# Nanobody replacements against a Periweissella DNA-binding protein

The target, a DNA-binding protein from Periweissella: MTEQRLADNQFPRLMNKRVLCDYLGVSAPIVDNLIKFDGLNAAAFTPSRNGGKTNTLFIKERVLEWELKVGL

The starting nanobody, numbered sequentially along its chain: EVQLVESGGGVVQPGGSLRLSCAASGSTIRIPGSAWYRQAPGKQRELVALILRNGRTTSADSVKGRFTISRVNAKDTVYLQMNSLRPEDTALYYCYMVAIEDDFLRRYWGQGTLVTVSS

Predicted starting complex, target first:
Amino acid sequence: MTEQRLADNQFPRLMNKRVLCDYLGVSAPIVDNLIKFDGLNAAAFTPSRNGGKTNTLFIKERVLEWELKVGL
Amino acid sequence: EVQLVESGGGVVQPGGSLRLSCAASGSTIRIPGSAWYRQAPGKQRELVALILRNGRTTSADSVKGRFTISRVNAKDTVYLQMNSLRPEDTALYYCYMVAIEDDFLRRYWGQGTLVTVSS
């Protein structure tokens, strides 16, 4: 058991951007650049409901896949 | 300018062991993710083992239980311990590092160190 495995268990499966920043250990501007330029958008989705705009969420499993793909 | 320098390659008999080292020279890379890749003749380059910034590791199924990636905290040095080597492990082994610099992701590659496993 590593410290990283335990910290991963403390994060929800669906994360908003603020939680994602904590999960990755980087600031919001860096997350924005990772989404825009480095493929982190592949872990994102925007739930549709009732004709309204919703906040983008990030799926933890897909963020992990992304981390392994880029090696960060 | 950052340069990655691999060492530790060579010729070894099946069942033997080698330890590869990769050091970053030039400016210090702040908390990199690091990996070893390999490429055998006529094959595509493949991931061997990876250690993320947060210390999480993974390795290719073909090397699990035999190869271990590690690094020294607060240093730009990463290691690959290779045990129980097989002829199919023969390849050019590349060091890879990735870090956040100036709010952007930067990637670094070494030039490779050759590992040959033969009788």

All structures and effects here are computed rather than measured, so real binding may differ.

## T58I

Q: What happens when isoleucine takes position 58 in CDR2?

A: T58I is predicted to impair binding. T58 only grazes target L68, and the mutant has no reliable pose. So faint a contact does not explain the loss.

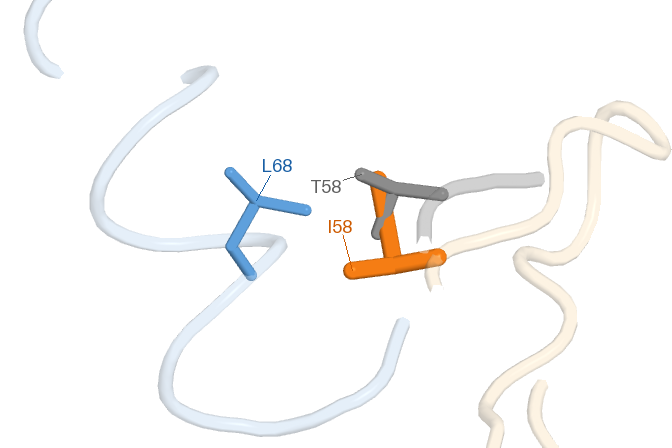
T58I near target L68, with the old side chain gray, the new one orange and target residues blue. These views use one predicted model apiece and draw its polar contacts as dashes; only those that persist from model to model count as bonds in the text.

## P32F, N54T and F104P

Q: How does one replacement in each CDR fare?

A: The mutant scores far below the starting design, with no dependable pose. P32 had no stable contact, N54 hydrogen-bonded to target Q4, and F104 lay against target N33 and F37. Proline could remove that packing and distort CDR3, though any of the three may be responsible.

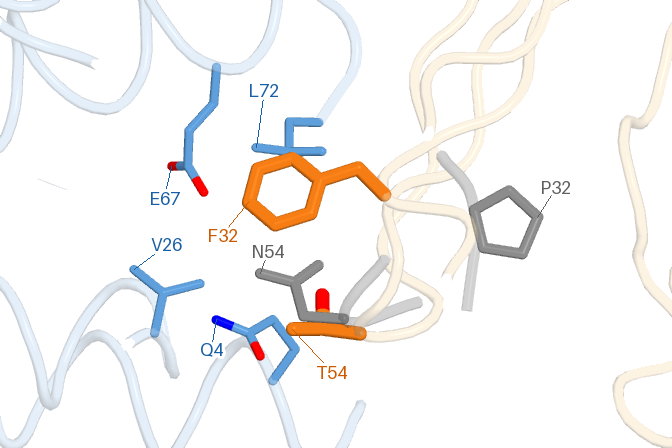
N54T and P32F overlaid on the earlier pose, with target Q4, V26, E67 and L72.

## D103L

Q: What does leucine do in place of this CDR3 aspartate?

A: D103L is expected to help and becomes the running best. L103 keeps the contact with target I30 and the backbone hydrogen bond to target N33, while also reaching target P29. This nonpolar patch probably suits leucine better than a charge. Elsewhere, binder N54 loses its bond to target Q4.

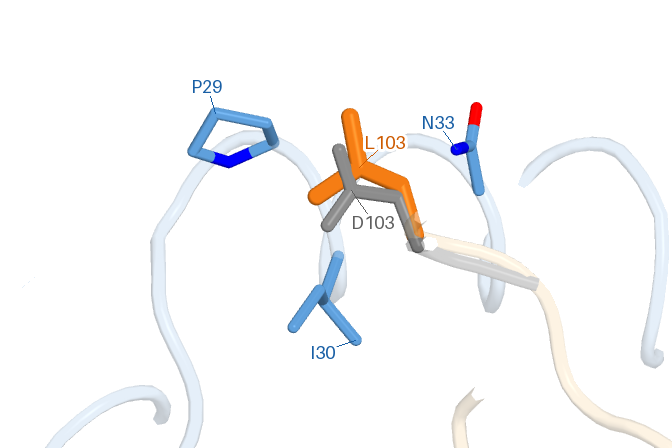
D103L beside target P29, I30 and N33.

## L52Q and R56G

Q: What comes of glutamine and glycine in CDR2?

A: Predicted binding hardly changes, so neither is kept. L52 touched target E67, G71 and L72, whereas Q52 retains only L72. G56 gives up arginine's packing against target Q4 and L64 and its salt bridge to target D8. The contacts do not reveal why these losses cost so little.

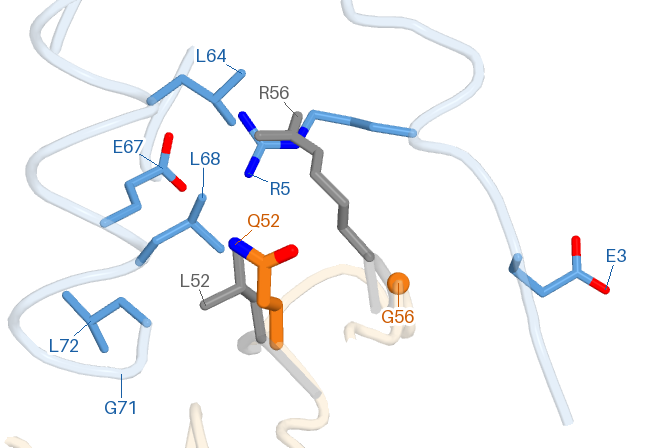
L52Q and R56G with target L64, E67, G71 and L72.

## L103F and L105Y

Q: How do aromatic rings compare with two CDR3 leucines?

A: They are expected to reduce affinity sharply, and no trustworthy pose emerges. L103 sat against target P29 and I30, and L105 against target L34, D38 and L72. One or both rings may be too bulky there.

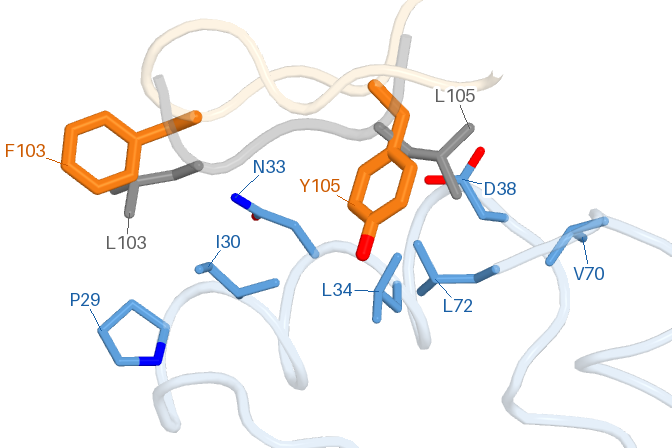
L105Y and L103F overlaid on the earlier pose, with target P29, I30, L34 and D38.

## L52V and L103A

Q: What if two leucines get shorter?

A: The pair is predicted to impair binding severely, leaving the pose uncertain. Valine may fall short of L52's target partners E67, G71 and L72, and alanine would cover less of target P29 and I30. Their effects cannot be separated.

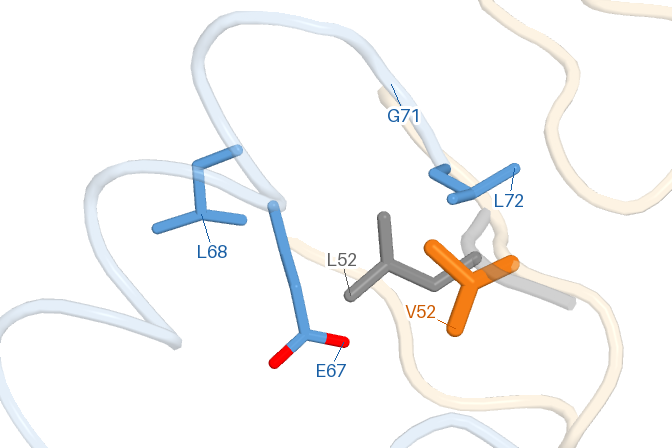
L52V overlaid on the earlier pose, with target E67, L68, G71 and L72.

## L50G, T57N and F104L

Q: What follows from two CDR2 replacements plus leucine at 104?

A: This mutant scores below the running best. G50 abandons leucine's contacts with target L68 and G71, position 57 makes no lasting contact either way, and L104 still meets target N33 and F37. As the pose moves, binder R53 gains target D8 and Y23, while binder L52 leaves target E67 and G71. Lost nonpolar packing is a plausible cause.

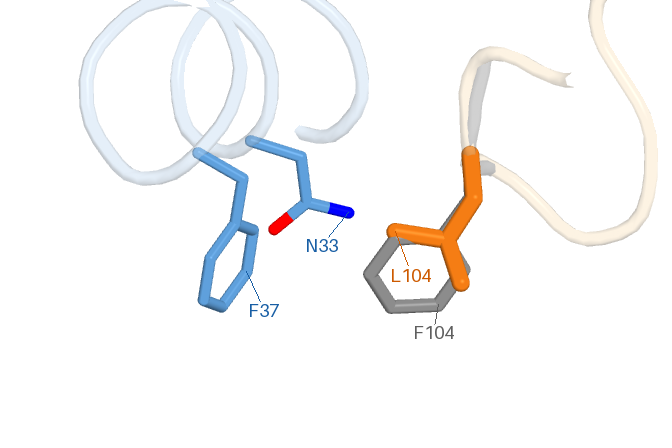
F104L against target N33 and F37.

## N54H and R56L

Q: How do histidine and leucine fare in CDR2?

A: Together they are expected to enhance affinity, giving a new running best. N54 only brushed target E67, but H54, which can both donate and accept hydrogen bonds, bonds to target R5 and E67 and rests against R5. L56 trades arginine's packing and its salt bridge with target D8 for light contact with target L64 and L68.

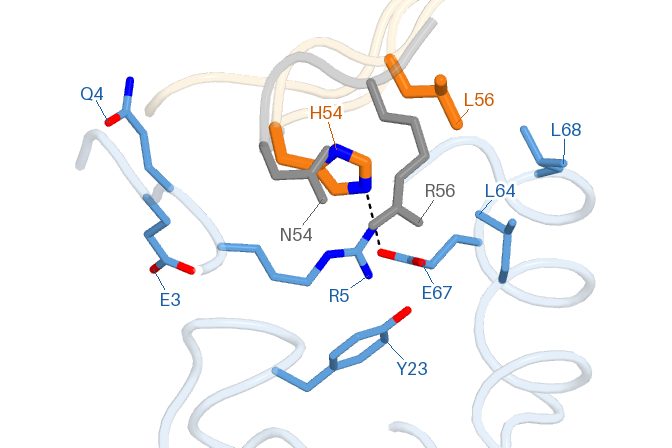
R56L and N54H with target R5, L64, E67 and L68.

## G33P and L56R

Q: What does a CDR1 proline do alongside arginine at 56?

A: The combination is expected to hurt badly. R56 regains the salt bridge to target D8, but P33 loses glycine's light touch on target G71 and L72. In the shifted pose, binder H54 finds target Y23, while binder L52 leaves target G71 and L72 and binder R53 loses its backbone bond to L72. The gains apparently fail to cover these losses.

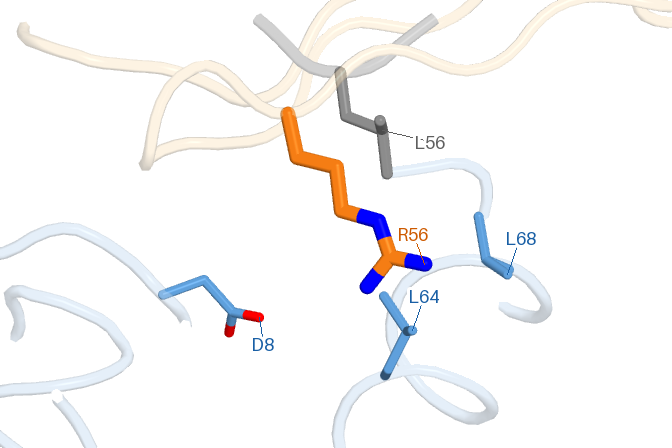
L56R near target D8, L64 and L68.

## P32L and L56R

Q: And if that arginine comes with leucine at 32?

A: The mutant scores about level with the running best and is set aside. L32 reaches target L72, where proline had no regular partner, and R56 leans on target L64. Binder R53, V98 and I100 all stop packing against L72, so the changes may cancel.

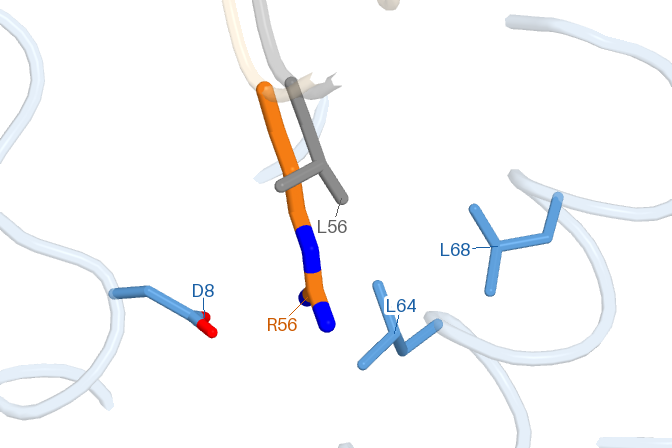
L56R with target D8, L64 and L68.

## L56R

Q: What does the arginine do alone?

A: L56R is predicted to impair binding. The salt bridge to target D8 returns, but binder R53 no longer packs against target L72. Leucine is thus favored here, perhaps because the ion pair does not repay the cost of placing a charge near target L64 and L68.

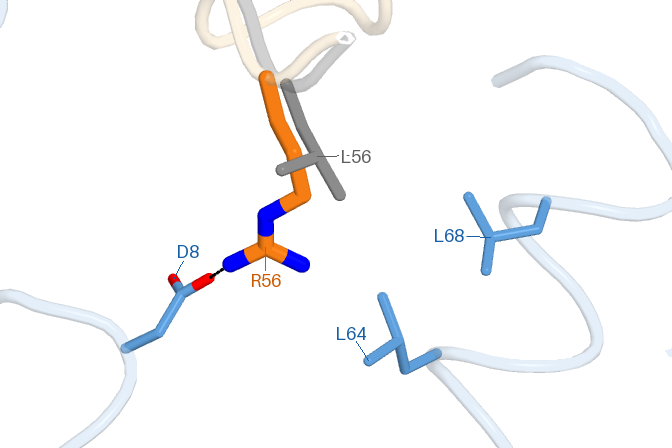
The single replacement L56R beside target D8, L64 and L68.

## R53L

Q: What happens with leucine at CDR2 position 53?

A: A large drop in affinity is expected. R53 held target L72 through packing and a backbone hydrogen bond, whereas L53 merely skims target R5, L24 and L72. The pose shifts, separating binder L52 from target G71 and binder I100 from target L72. Arginine's long side chain may help hold the loop in place.

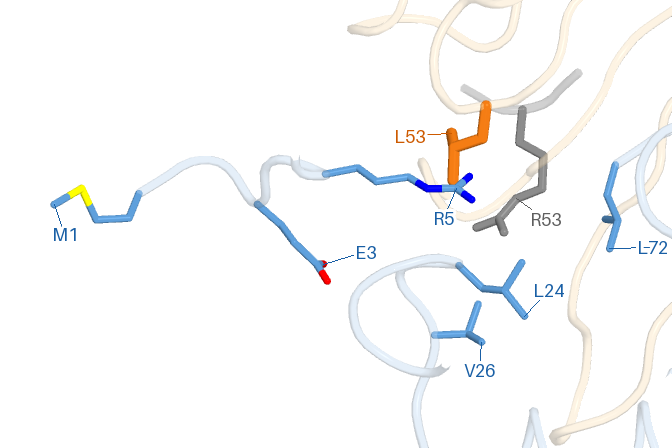
R53L among target R5, L24 and L72.

## G33P and I51L

Q: How does proline at 33 pair with leucine at 51?

A: Predicted binding stays about the same, and the running best stands. P33 now nestles against target V70 and G71, while L51 loses isoleucine's faint contact with G71. The pose moves, giving framework Y37 a hydrogen bond to the target G71 backbone but pulling binder L52 and R53 from target L72. This looks like an even trade.

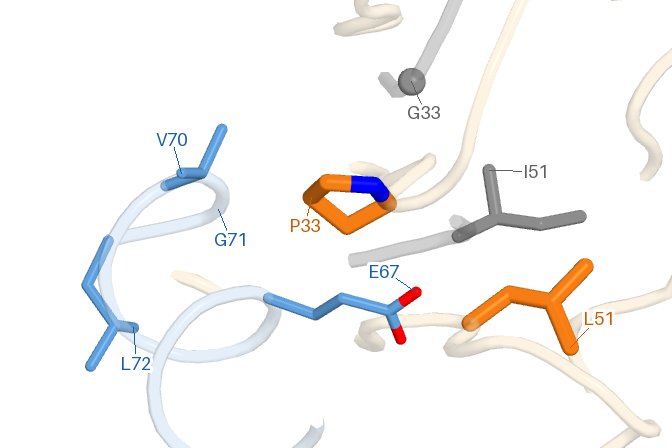
G33P and I51L with target V70, G71 and L72.

## P32L, G33P and H54N

Q: What if both CDR1 replacements accompany asparagine at 54?

A: The trio is predicted to improve binding and becomes the running best. L32 grazes target W66 and E67, and P33 sits against target E67, V70 and G71. N54 swaps histidine's target partners, R5 and E67, for a hydrogen bond and packing with D8. In the new pose, binder R30 reaches target V26 and binder R53 bonds to target Y23, while contacts with target L72 fall away. Given its mixed results, P33 seems to depend on the accompanying replacements.

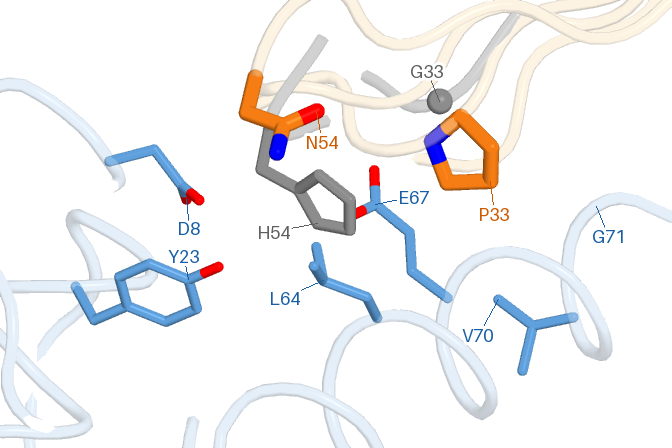
H54N and G33P, with the old binder overlaid on the new pose, near target D8, E67, V70 and G71.

## S34A and N54V

Q: What comes of making two polar residues nonpolar?

A: The mutant scores above the running best and takes its place. Position 34 in CDR1 has no consistent contact before or after. V54 still packs against target D8 but exchanges the bond to it for a backbone hydrogen bond to target Q4. Binder L32 settles onto target W66 and E67, and binder R30 adds target G25. Closer CDR1 packing may outweigh the hydrogen bonds lost from binder R53 and Y96, though neither replacement is isolated.

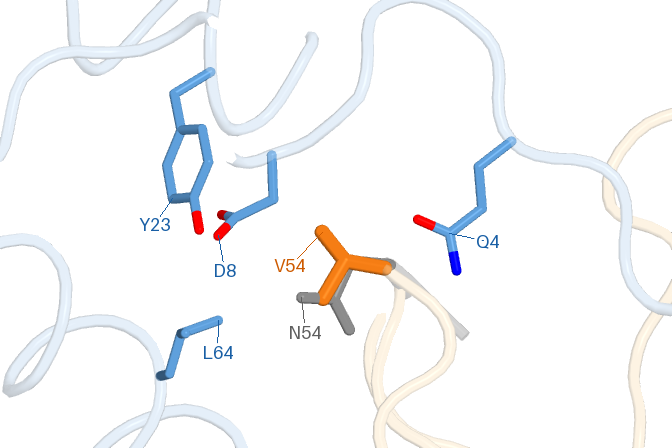
N54V with target Q4, D8, Y23 and L64.

## L32G, I100G and L105F

Q: How do two glycines and a phenylalanine fare?

A: They are expected to hurt greatly, and no convincing pose is found. The glycines remove side chains that covered target W66 and E67 (from L32) and I30 and L34 (from I100). Phenylalanine may also crowd target L34 and D38, where L105 fitted.

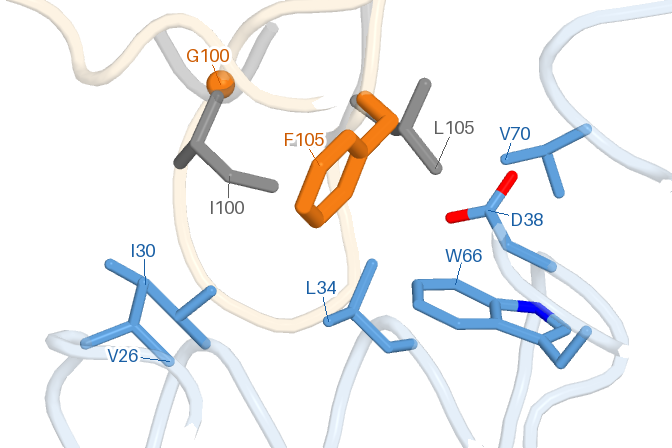
L105F and I100G overlaid on the earlier pose, with target I30, L34 and D38.

## What this target wants from a binder

The best design carries P32L, G33P, S34A, N54V, R56L and D103L, and scores far above the start with a confidently predicted interface.

Its sequence: EVQLVESGGGVVQPGGSLRLSCAASGSTIRILPAAWYRQAPGKQRELVALILRVGLTTSADSVKGRFTISRVNAKDTVYLQMNSLRPEDTALYYCYMVAIEDLFLRRYWGQGTLVTVSS

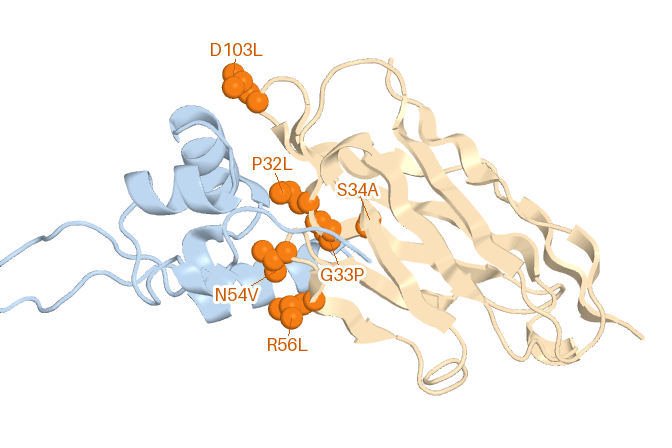
The final complex, with the target pale blue, the binder pale orange and side chains that differ from the start as orange spheres.

The predictions favor nonpolar side chains on two target helices. In CDR3, I100, L103, F104 and L105 cover target I30, N33, L34, F37 and D38. Binder L32, P33, L50, L52, Y96 and V98 cover the stretch from target L64 to G71.

Polar groups mainly meet the target's backbone, with binder R30 bonding to L24 and G25, R53 to Y23, Y37 to G71 and R107 to V70. Position 54 accommodates several side chains, with valine in the best design.

The single replacements favor leucine over aspartate at 103, leucine over arginine at 56, arginine over leucine at 53 and threonine over isoleucine at 58. Combined replacements suggest, less firmly, avoiding aromatics at 103 and 105, proline at 104, alanine at 103, valine at 52 and glycine at 32, 50 or 100.